The binder covers a mostly helical patch of a bacteriocin immunity protein from Lactobacillales, where exposed methionine, leucine and tyrosine side chains lie among polar neighbours.

Target: MAKNDKEIDILNDVINLLIQEDLTTDERSILQLAKQRLERHLYFPRIISDLEQSFTPLAMQQKLSKSLSPLYLKITSQEFKNKYQGFGYGLGMNFGGGGGNF

Starting nanobody (VHH): QVQLQESGGGLVQAGGSLRLSCAASGTIDDVIFTGWYRQAPGKEREFVAAIFSSGSTKYADSVKGRFTISRDNAKNTVYLQMNSLKPEDTAVYYCAVTGRDRRTDQLASYWGQGTQVTVSS

A model of the two together, with the target as the first chain:
């Protein structure tokens, strides 16, 4: 899947979540900001890092809404981080045959 | 499929120290973080500390500077060093592993049975 396709995939996930009735006000605010940044094509690795950092305290406190589980698991997975959050995303860099890892 | 066993709880005087252990057996793939939680009688279970697969740590404000979470990957064990204990720290302490449940593809937490910590004044 091309990187622009993954950005669209994440945007669709965010939009679909925003119609859920079980999200808290804080969760809605986090998602609304991510939606705006995705629609403006701002830097994707930063958007994802900020989403993870915003949701992680909720997950640690056992307070993350269940509807957010698929998105949180997607953006925290090692496969996703290796492909879409690595150093050099969008720059075309290639270290050892892969995109920016890390 | 992960099983967690806490140990190291007990009775201690205020100002004292205890070290809790959380030993894991079984499958521990897809872990995001392992945490310690506590529950005093009549209160909700509350977050104490977490260690992430990266090694990063987070603490509740009420324990910062007194408690330290650490991990020994060779032993599949996570520790909570508790110093300068207060009566308010009295609770059952639970460890939990949080990550992907491969059966349901959902975020899930797997809990130990708990260990009692009692801090007398």
């Amino acid at each position: 899947m091309a990187k622009n396709d993954k950005e669209i995939d994440i945007l669709n996930d965010v939009i679909n979540l925003l119609i859920q009735e079980d999200l808290t006000t804080d969760e809605r605010s986090i998602l609304q900001l991510a939606k705006q940044r995705l629609e403006r094509h701002l830097y994707f690795p930063r958007i994802i890092s900020d989403l993870e950092q915003s949701f992680t305290p909720l997950a640690m406190q056992q307070k993350l809404s269940k509807s957010l589980s698929p998105l949180y698991l997607k953006i925290t997975s090692q496969e996703f981080k290796n492909k879409y959050q690595g150093f050099g995303y969008g720059l075309g860099m290639n270290f050892g045959g892969g995109g920016g890892n890390f | 499929q992960v099983q967690l066993q806490e140990s190291g709880g007990g009775l201690v005087q205020a100002g004292g120290s205890l070290r809790l252990s959380c030993a894991a057996s079984g499958t521990i793939d897809d872990v995001i973080f392992t945490g310690w939680y506590r529950q005093a009688p009549g209160k909700e279970r509350e977050f104490v500390a977490a260690i992430f697969s990266s090694g990063s740590t987070k603490y509740a404000d009420s324990v910062k500077g007194r408690f330290t979470i650490s991990r020994d990957n060779a032993k599949n064990t996570v520790y909570l060093q508790m110093n300068s204990l207060k009566p308010e720290d009295t609770a059952v302490y639970y460890c939990a592993v949080t990550g992907r449940d491969r059966r349901t593809d959902q975020l899930a937490s797997y809990w130990g049975q708990g260990t009692q910590v009692t801090v007398s004044s």

Every structure and outcome here is a computed prediction, untested by experiment. Numbering runs sequentially along each chain, not by an antibody scheme. Replacements are always in the binder, and the residues they touch are the target's. Each variant is built on, and compared with, the best design so far: the incumbent.

At the start, the binder's CDR1, CDR2 and framework gather around the target's M60, while CDR3 lies along the helix bearing S69, Y72 and L73.

## Variant 1

Q: Binder I32 rests on Y72 and T76, F33 on A59 and M60, and F52 on T56 and M60. L107 packs against Y72 and L73, its backbone hydrogen-bonded to S69. Would I32→M/F33→M/F52→Q/L107→F bind more weakly than the incumbent, or more strongly?

A: Much more weakly, the prediction says. No reliable complex emerges, perhaps because both hydrophobic patches are reshaped at once.

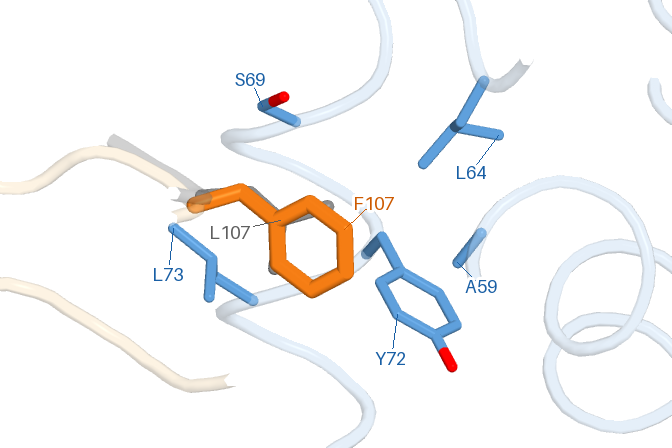
L107→F near the target's S69, Y72 and L73, with the old side chain gray, the new one orange and target residues blue. Here and below, any dashes link polar atoms that lie close in one sampled model; some don't hold up in repeat predictions, and the text doesn't count them.

## Variant 2

Q: Binder F33 and F52 flank M60, and L107 covers Y72 and L73. After F33→H/F52→I/L107→R, how well does this binder bind?

A: It is expected to bind far less well, and its placement is uncertain. Histidine and charged arginine plausibly make poor covers for nonpolar surface.

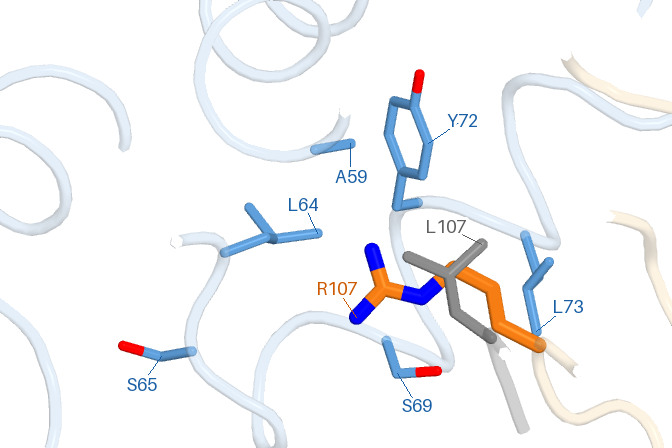
L107→R, overlaid on the earlier pose, near the target's S69, Y72 and L73.

## Variant 3

Q: Binder I32 touches Y72 and T76, and F33 touches A59 and M60; A50 grazes M60, and G99 grazes L73. What happens to binding with I32→T/F33→Y/A50→N/G99→S?

A: Predicted binding deteriorates sharply. The binder docks elsewhere, with Y33 against I8 and N12, T32 brushing I8, and N50 hydrogen-bonded to D9. The added polarity may suit the original site poorly.

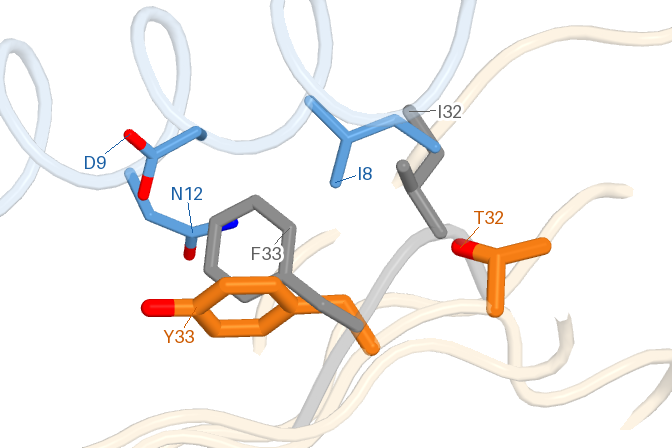
F33→Y/I32→T near the target's I8, D9 and N12, with the old binder overlaid on the new pose.

## Variant 4

Q: Binder S54 has no lasting contact, K58 lies on M60, and D105 skims L73. Does S54→D/K58→Y/D105→N outperform the incumbent?

A: Yes, it is predicted to bind better, and it becomes the incumbent. Y58 packs on M60, D54 just reaches K81, and N105 brushes S69, P70 and L73. In the shifted pose, binder I32 leaves Y72 and rests on L73. A ring against methionine, an acid near lysine and less charge beside leucine could each help, but their shares cannot be separated.

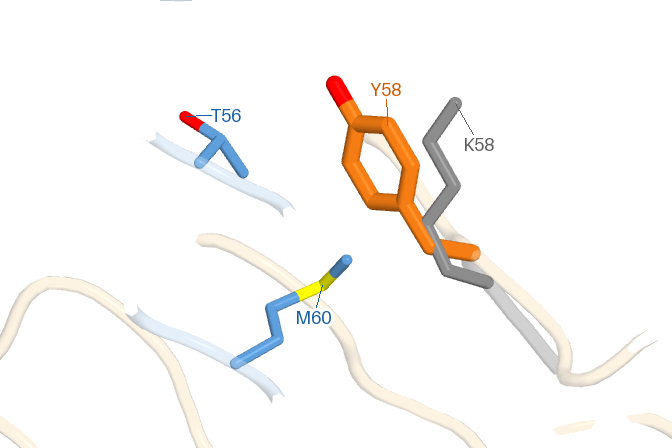
K58→Y beside the target's T56 and M60.

## Variant 5

Q: Binder F33 sits on A59 and M60, and R100 on L73; T98 grazes Q62, and N105 grazes S69, P70 and L73. Would F33→L/T98→Q/R100→V/N105→F be preferred for engaging the target?

A: No, the incumbent is predicted to bind far better. The variant finds no dependable pose, so contacts cannot explain the loss, though giving up the ring at binder position 33 may contribute.

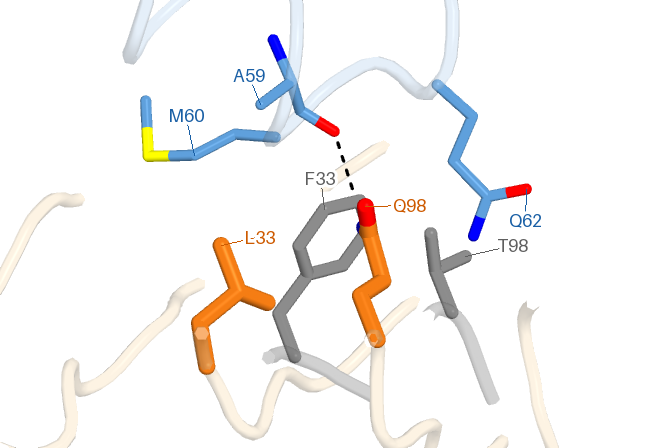
F33→L/T98→Q near the target's A59, M60 and Q62.

## Variant 6

Q: Binder Y58 packs on M60 and R100 on L73, while Q106 hydrogen-bonds to S69 and S109 to Q62. Briefly: Y58→L/R100→N/Q106→Y/S109→F and binding?

A: Severely impaired, as modelled. L58 and N100 keep their partners, Y106 lies against K66, S69 and P70, and F109 against Q62. Both hydrogen bonds disappear, as does binder Y37's bond to Q62. Packing apparently cannot substitute for these polar links.

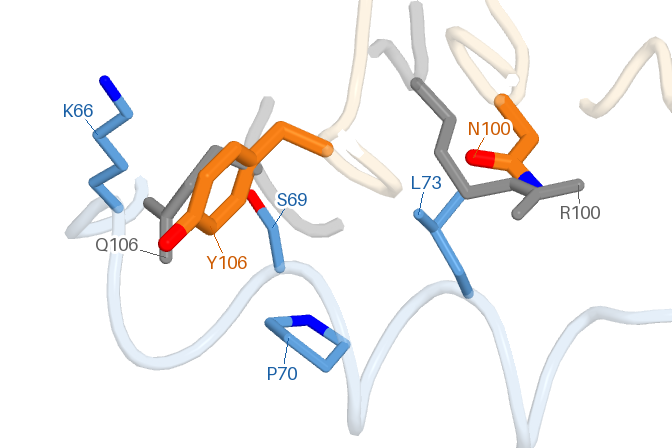
Q106→Y/R100→N beside the target's K66, S69, P70 and L73.

## Variant 7

Q: Binder F52 touches T56 and M60, R100 touches L73, L107 touches S69, Y72 and L73, and S109 bonds to Q62. Would F52→L/R100→L/L107→Y/S109→T bind more weakly or more strongly?

A: Far more weakly, by prediction. Both new leucines retain the old contacts, and Y107 gains a hydrogen bond to A59's backbone. However, binder positions 106 and 107 lose their bonds to S69, and T109 only skims Q62. The larger ring may push CDR3 out of place.

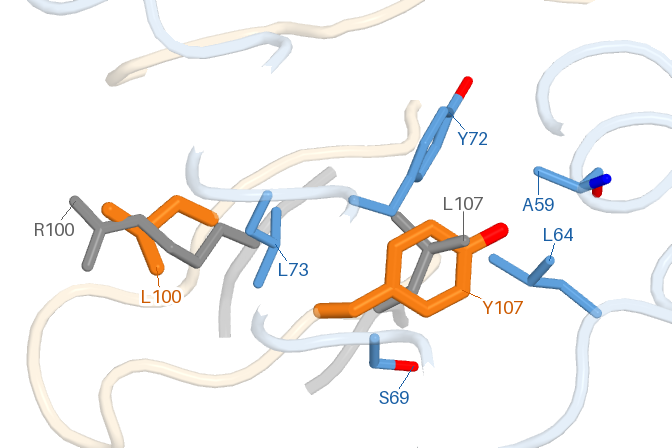
L107→Y/R100→L beside the target's A59, S69, Y72 and L73.

## Variant 8

Q: Binder F33 covers A59 and M60, D54 brushes K81, and S109 bonds to Q62. After F33→Y/D54→V/S109→L, how well does this binder bind?

A: Less well, according to the model. V54 packs on Q78 and K81, but Y33 keeps only M60, and binder Y58 slides from M60 to T56. L109 touches Q62 but cannot hydrogen-bond through its side chain, and binder Y37 loses its bond there too. Peripheral packing seems a poor trade for these central contacts.

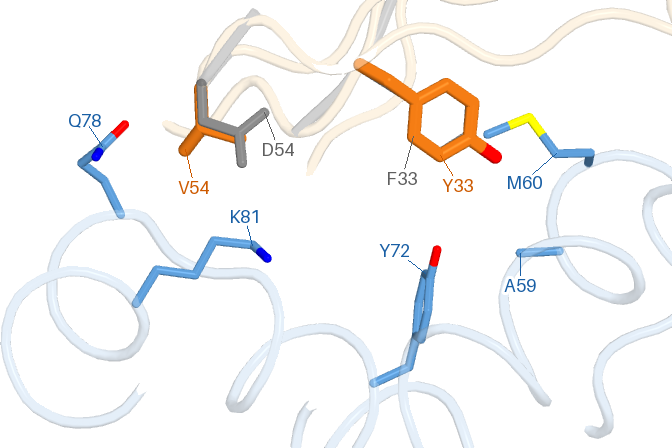
F33→Y/D54→V near the target's A59, M60, Q78 and K81, with the old binder overlaid on the new pose.

## Variant 9

Q: Binder Y58 rests on M60 and R100 on L73, with N105 lightly touching S69, P70 and L73. What happens to binding with Y58→M/R100→W/N105→V?

A: Computed binding falls steeply, and no trustworthy pose remains to show why. A rigid tryptophan may fit poorly where flexible arginine lay.

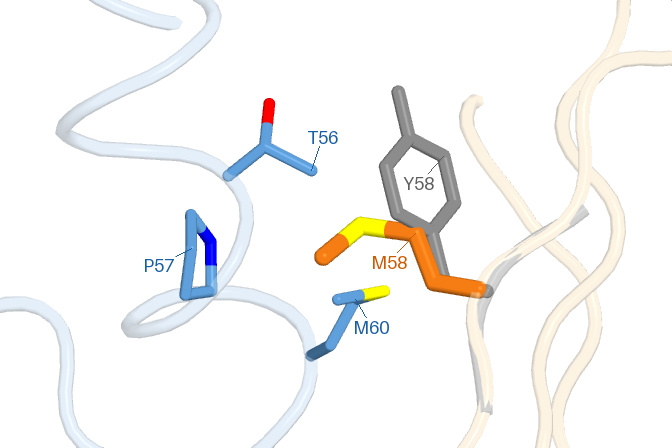
Y58→M, overlaid on the earlier pose, near the target's T56, P57 and M60.

## Variant 10

Q: Binder I32 and R100 touch L73, F33 touches A59 and M60, and Q106 bonds to S69. Does I32→V/F33→V/R100→M/Q106→I outperform the incumbent?

A: No, it is predicted to underperform badly. In a different pose, V32 meets Y72 and T76, V33 meets T56 and M60, and M100 stays on L73, while I106 has no stable partner. Losing the ring and the glutamine's hydrogen bond may unseat the binder.

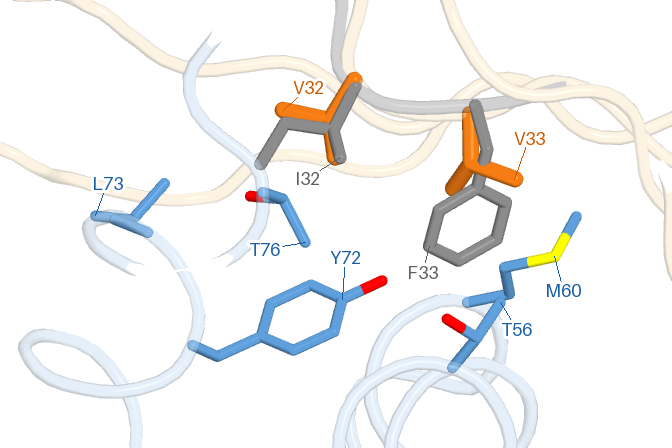
F33→V/I32→V near the target's T56, M60, Y72 and T76, with the old binder overlaid on the new pose.

## Variant 11

Q: Binder A50 packs on M60, T98 skims Q62, and R100 lies on L73. Would A50→M/T98→V/R100→K be preferred for engaging the target?

A: No, the model strongly favors the incumbent. M50 reaches T56 and M60, K100 keeps L73, and V98 makes no lasting contact. The pose moves, breaking binder L107's backbone bond to S69. Methionine may overfill the space that alanine leaves for M60.

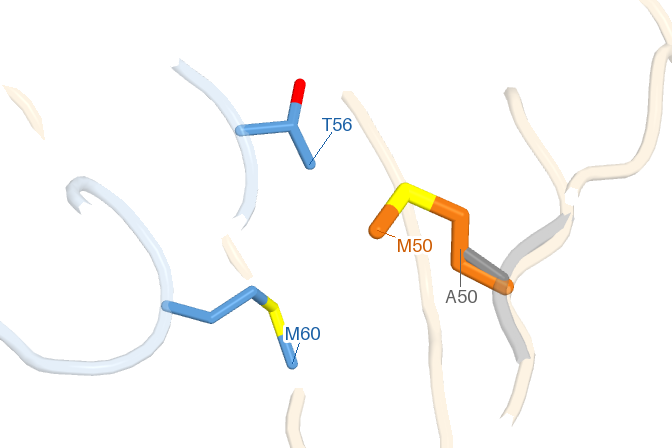
A50→M beside the target's T56 and M60, with the old binder overlaid on the new pose.

## Variant 12

Q: Binder F33 touches A59 and M60, F52 touches T56 and M60, L107 touches S69, Y72 and L73, and S109 bonds to Q62. Briefly: F33→W/F52→M/L107→A/S109→L and binding?

A: Greatly impaired, in the prediction. W33 adds contact with Y72, but M52 trades M60 for the target's E52, and A107 hardly reaches L73. The hydrogen bonds from binder positions 37 and 109 to Q62 vanish, and binder D54 approaches the like-charged E52. Lost anchors and repulsion probably both count.

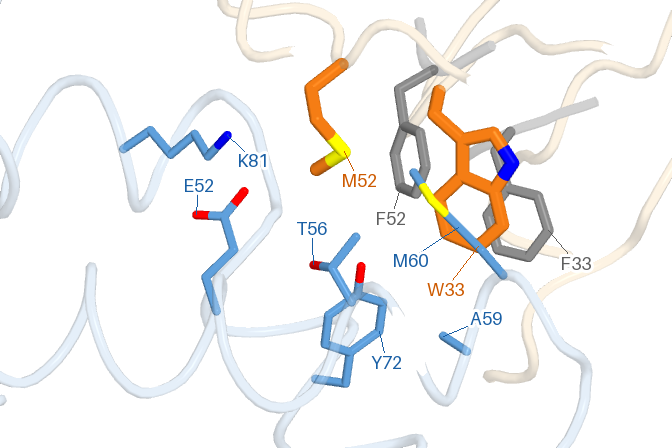
F52→M/F33→W beside the target's E52, T56, A59, M60 and Y72.

## Variant 13

Q: Binder F52 and Y58 share M60, with F52 also on T56; R100 lies on L73, and N105 grazes S69, P70 and L73. Would F52→I/Y58→D/R100→I/N105→A bind more weakly or more strongly?

A: Much weaker binding is expected. I52 keeps M60 and I100 keeps L73, but D58 scarcely touches M60, and binder S109 loses its bond to Q62. A short, charged aspartate is probably poor cover for methionine. New binder contacts with F102, at the target's tail, do not compensate.

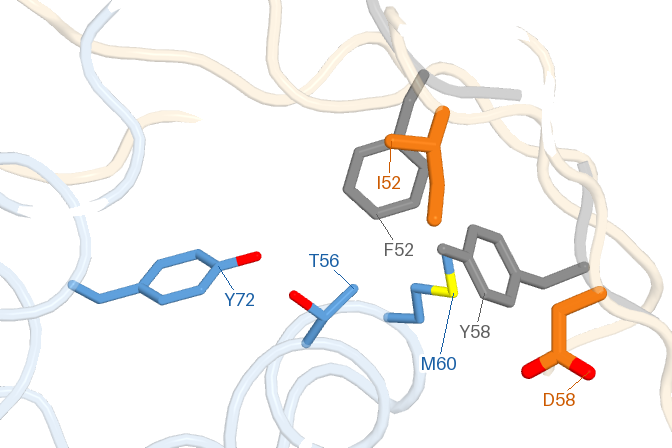
F52→I/Y58→D near the target's T56, M60 and Y72.

## Variant 14

Q: Binder F52 touches T56 and M60, Y58 touches M60, and N105 brushes S69, P70 and L73. After F52→L/Y58→K/N105→S, how well does this binder bind?

A: About as well as before, by prediction, so the incumbent stays. L52 and K58 both pack on M60, and S105 skims L73. Binder I32 regains Y72 and T76, perhaps offsetting the loss of the bonds from binder Q106 and L107 to S69. Covering M60 apparently does not require rings at positions 52 and 58.

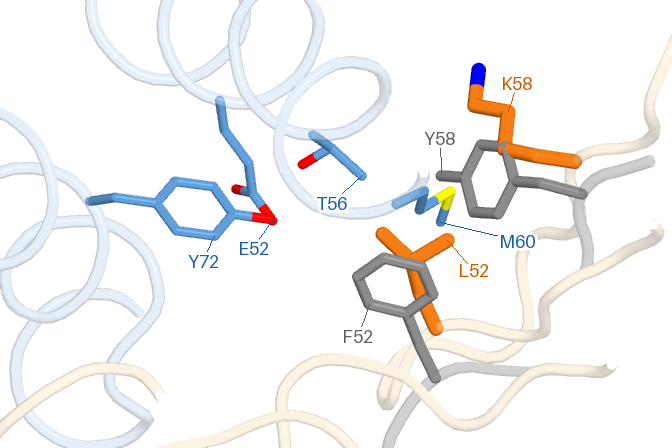
F52→L/Y58→K near the target's E52, T56, M60 and Y72.

## Variant 15

Q: Binder D54 grazes K81, R100 rests on L73, and L107 touches S69, Y72 and L73. What happens to binding with D54→E/R100→K/L107→S?

A: Modelled binding deteriorates greatly, with no settled pose. Two replacements preserve charge, so suspicion falls on the serine, which is small and polar for covering Y72 and L73.

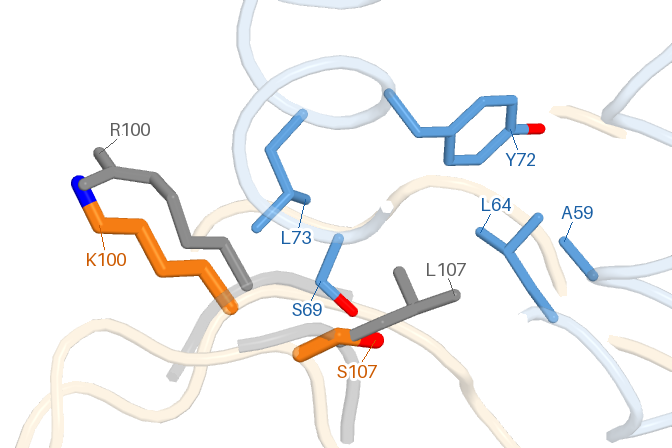
L107→S/R100→K, overlaid on the earlier pose, near the target's S69, Y72 and L73.

## Variant 16

Q: Binder I32 touches L73, and F33 touches A59 and M60; N105 brushes S69, P70 and L73, and L107 sits against S69, Y72 and L73. Does I32→V/F33→L/N105→I/L107→A outperform the incumbent?

A: No, it is computed to fall far short, and cannot be placed reliably. Shrinking binder positions 33 and 107 together may leave both hydrophobic patches underfilled.

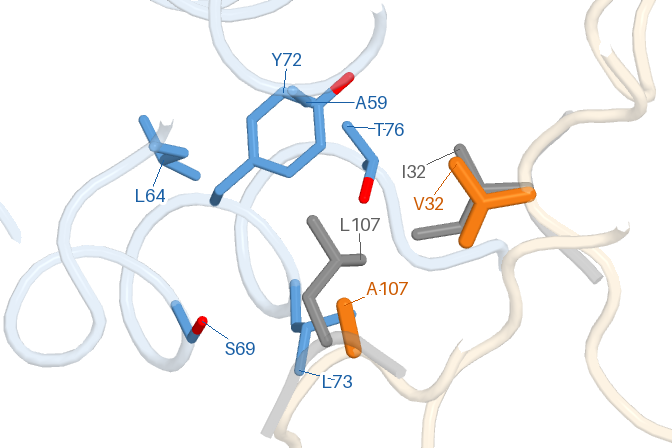
L107→A/I32→V, overlaid on the earlier pose, near the target's Y72, L73 and T76.

## Variant 17

Q: Binder I32 and L107 share L73, with L107 also on S69 and Y72; F33 and Y58 share M60, with F33 also on A59. Would I32→Q/F33→R/Y58→G/L107→M be preferred for engaging the target?

A: No, the incumbent is expected to bind much better. No credible complex forms, plausibly because one ring around M60 becomes a charged chain and another disappears entirely.

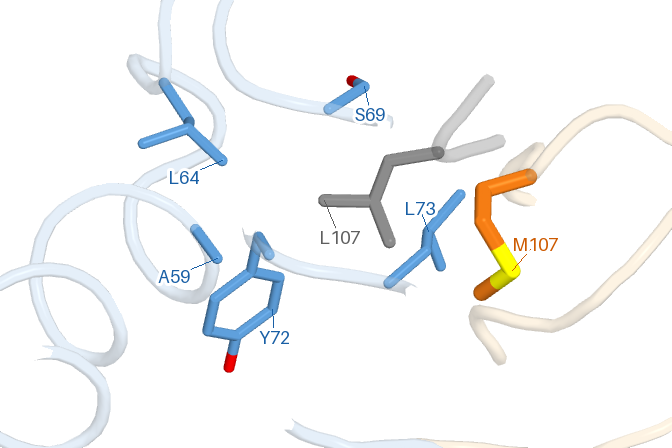
L107→M, overlaid on the earlier pose, near the target's S69, Y72 and L73.

## Variant 18

Q: Binder I32 and R100 lie on L73, F52 lies on T56 and M60, and S53 has no regular partner. Briefly: I32→V/F52→L/S53→R/R100→K and binding?

A: Improved, as predicted, and this variant becomes the incumbent. V32 packs on Y72 and T76, L52 on M60 and K100 on L73, while R53 brushes Q78. With the pose shifted, binder Y58 also reaches T56. Modest trimming may let the surfaces settle together while the hydrogen bonds survive. No single replacement earns the credit, and all but S53→R also appear in losing variants.

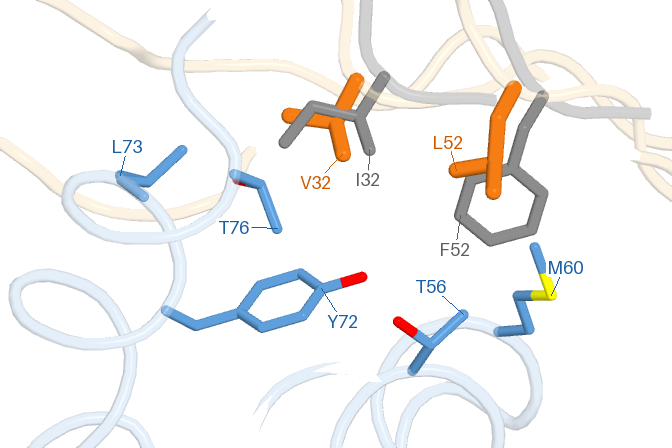
I32→V/F52→L beside the target's T56, M60, Y72, L73 and T76.

## Variant 19

Q: Binder F33 covers A59 and M60, G99 grazes L73, and K100 packs on it; Q106 rests on K66 and hydrogen-bonds to its backbone and to S69. Would F33→S/G99→Y/K100→V/Q106→Y bind more weakly or more strongly?

A: Far more weakly, in the model, with no convincing pose. Serine probably leaves M60 poorly covered, and the tyrosines may crowd CDR3 while removing glutamine's hydrogen bonds.

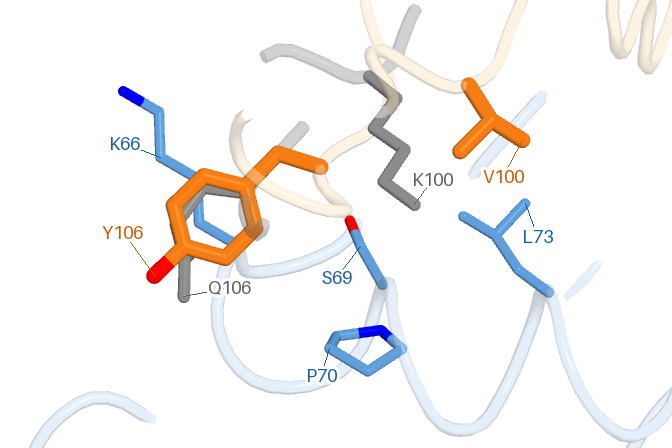
Q106→Y/K100→V near the target's K66, S69, P70 and L73.

## What the target wants

Variant 18 is the best design, predicted to bind better than the start and with a confidently modelled interface. It carries I32→V/F52→L/S53→R/S54→D/K58→Y/R100→K/D105→N.

Final sequence: QVQLQESGGGLVQAGGSLRLSCAASGTIDDVVFTGWYRQAPGKEREFVAAILRDGSTYYADSVKGRFTISRDNAKNTVYLQMNSLKPEDTAVYYCAVTGKDRRTNQLASYWGQGTQVTVSS

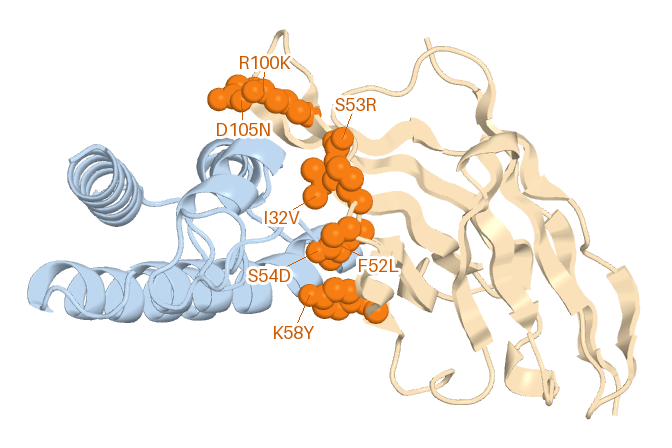
The whole final complex, with the target pale blue, the binder pale orange and side chains that differ from the start as orange spheres.

The predictions favor a close, largely nonpolar enclosure for the target's M60, formed by binder F33, Y37, F47, a small A50, L52 and Y58. On the target's Y72, L73 and T76, they favor binder L107, a compact hydrophobic residue at 32, and a long, flexible lysine or arginine at 100. They also favor polar anchors: binder Y37 and S109 hydrogen-bonded to the target's Q62, with W111 packed alongside, and binder Q106 and the L107 backbone bonded to the target's S69.

Binder positions 32, 52, 58 and 100 allow some adjustment, as do 53, 54 and 105 at the rim. Every variant replacing binder F33, Q106, L107 or S109 fares worse, although always in company with other replacements. The predictions argue against disturbing those residues, crowding M60 or setting a short charged side chain against it, and trading the hydrogen bonds to Q62 and S69 for hydrophobic bulk.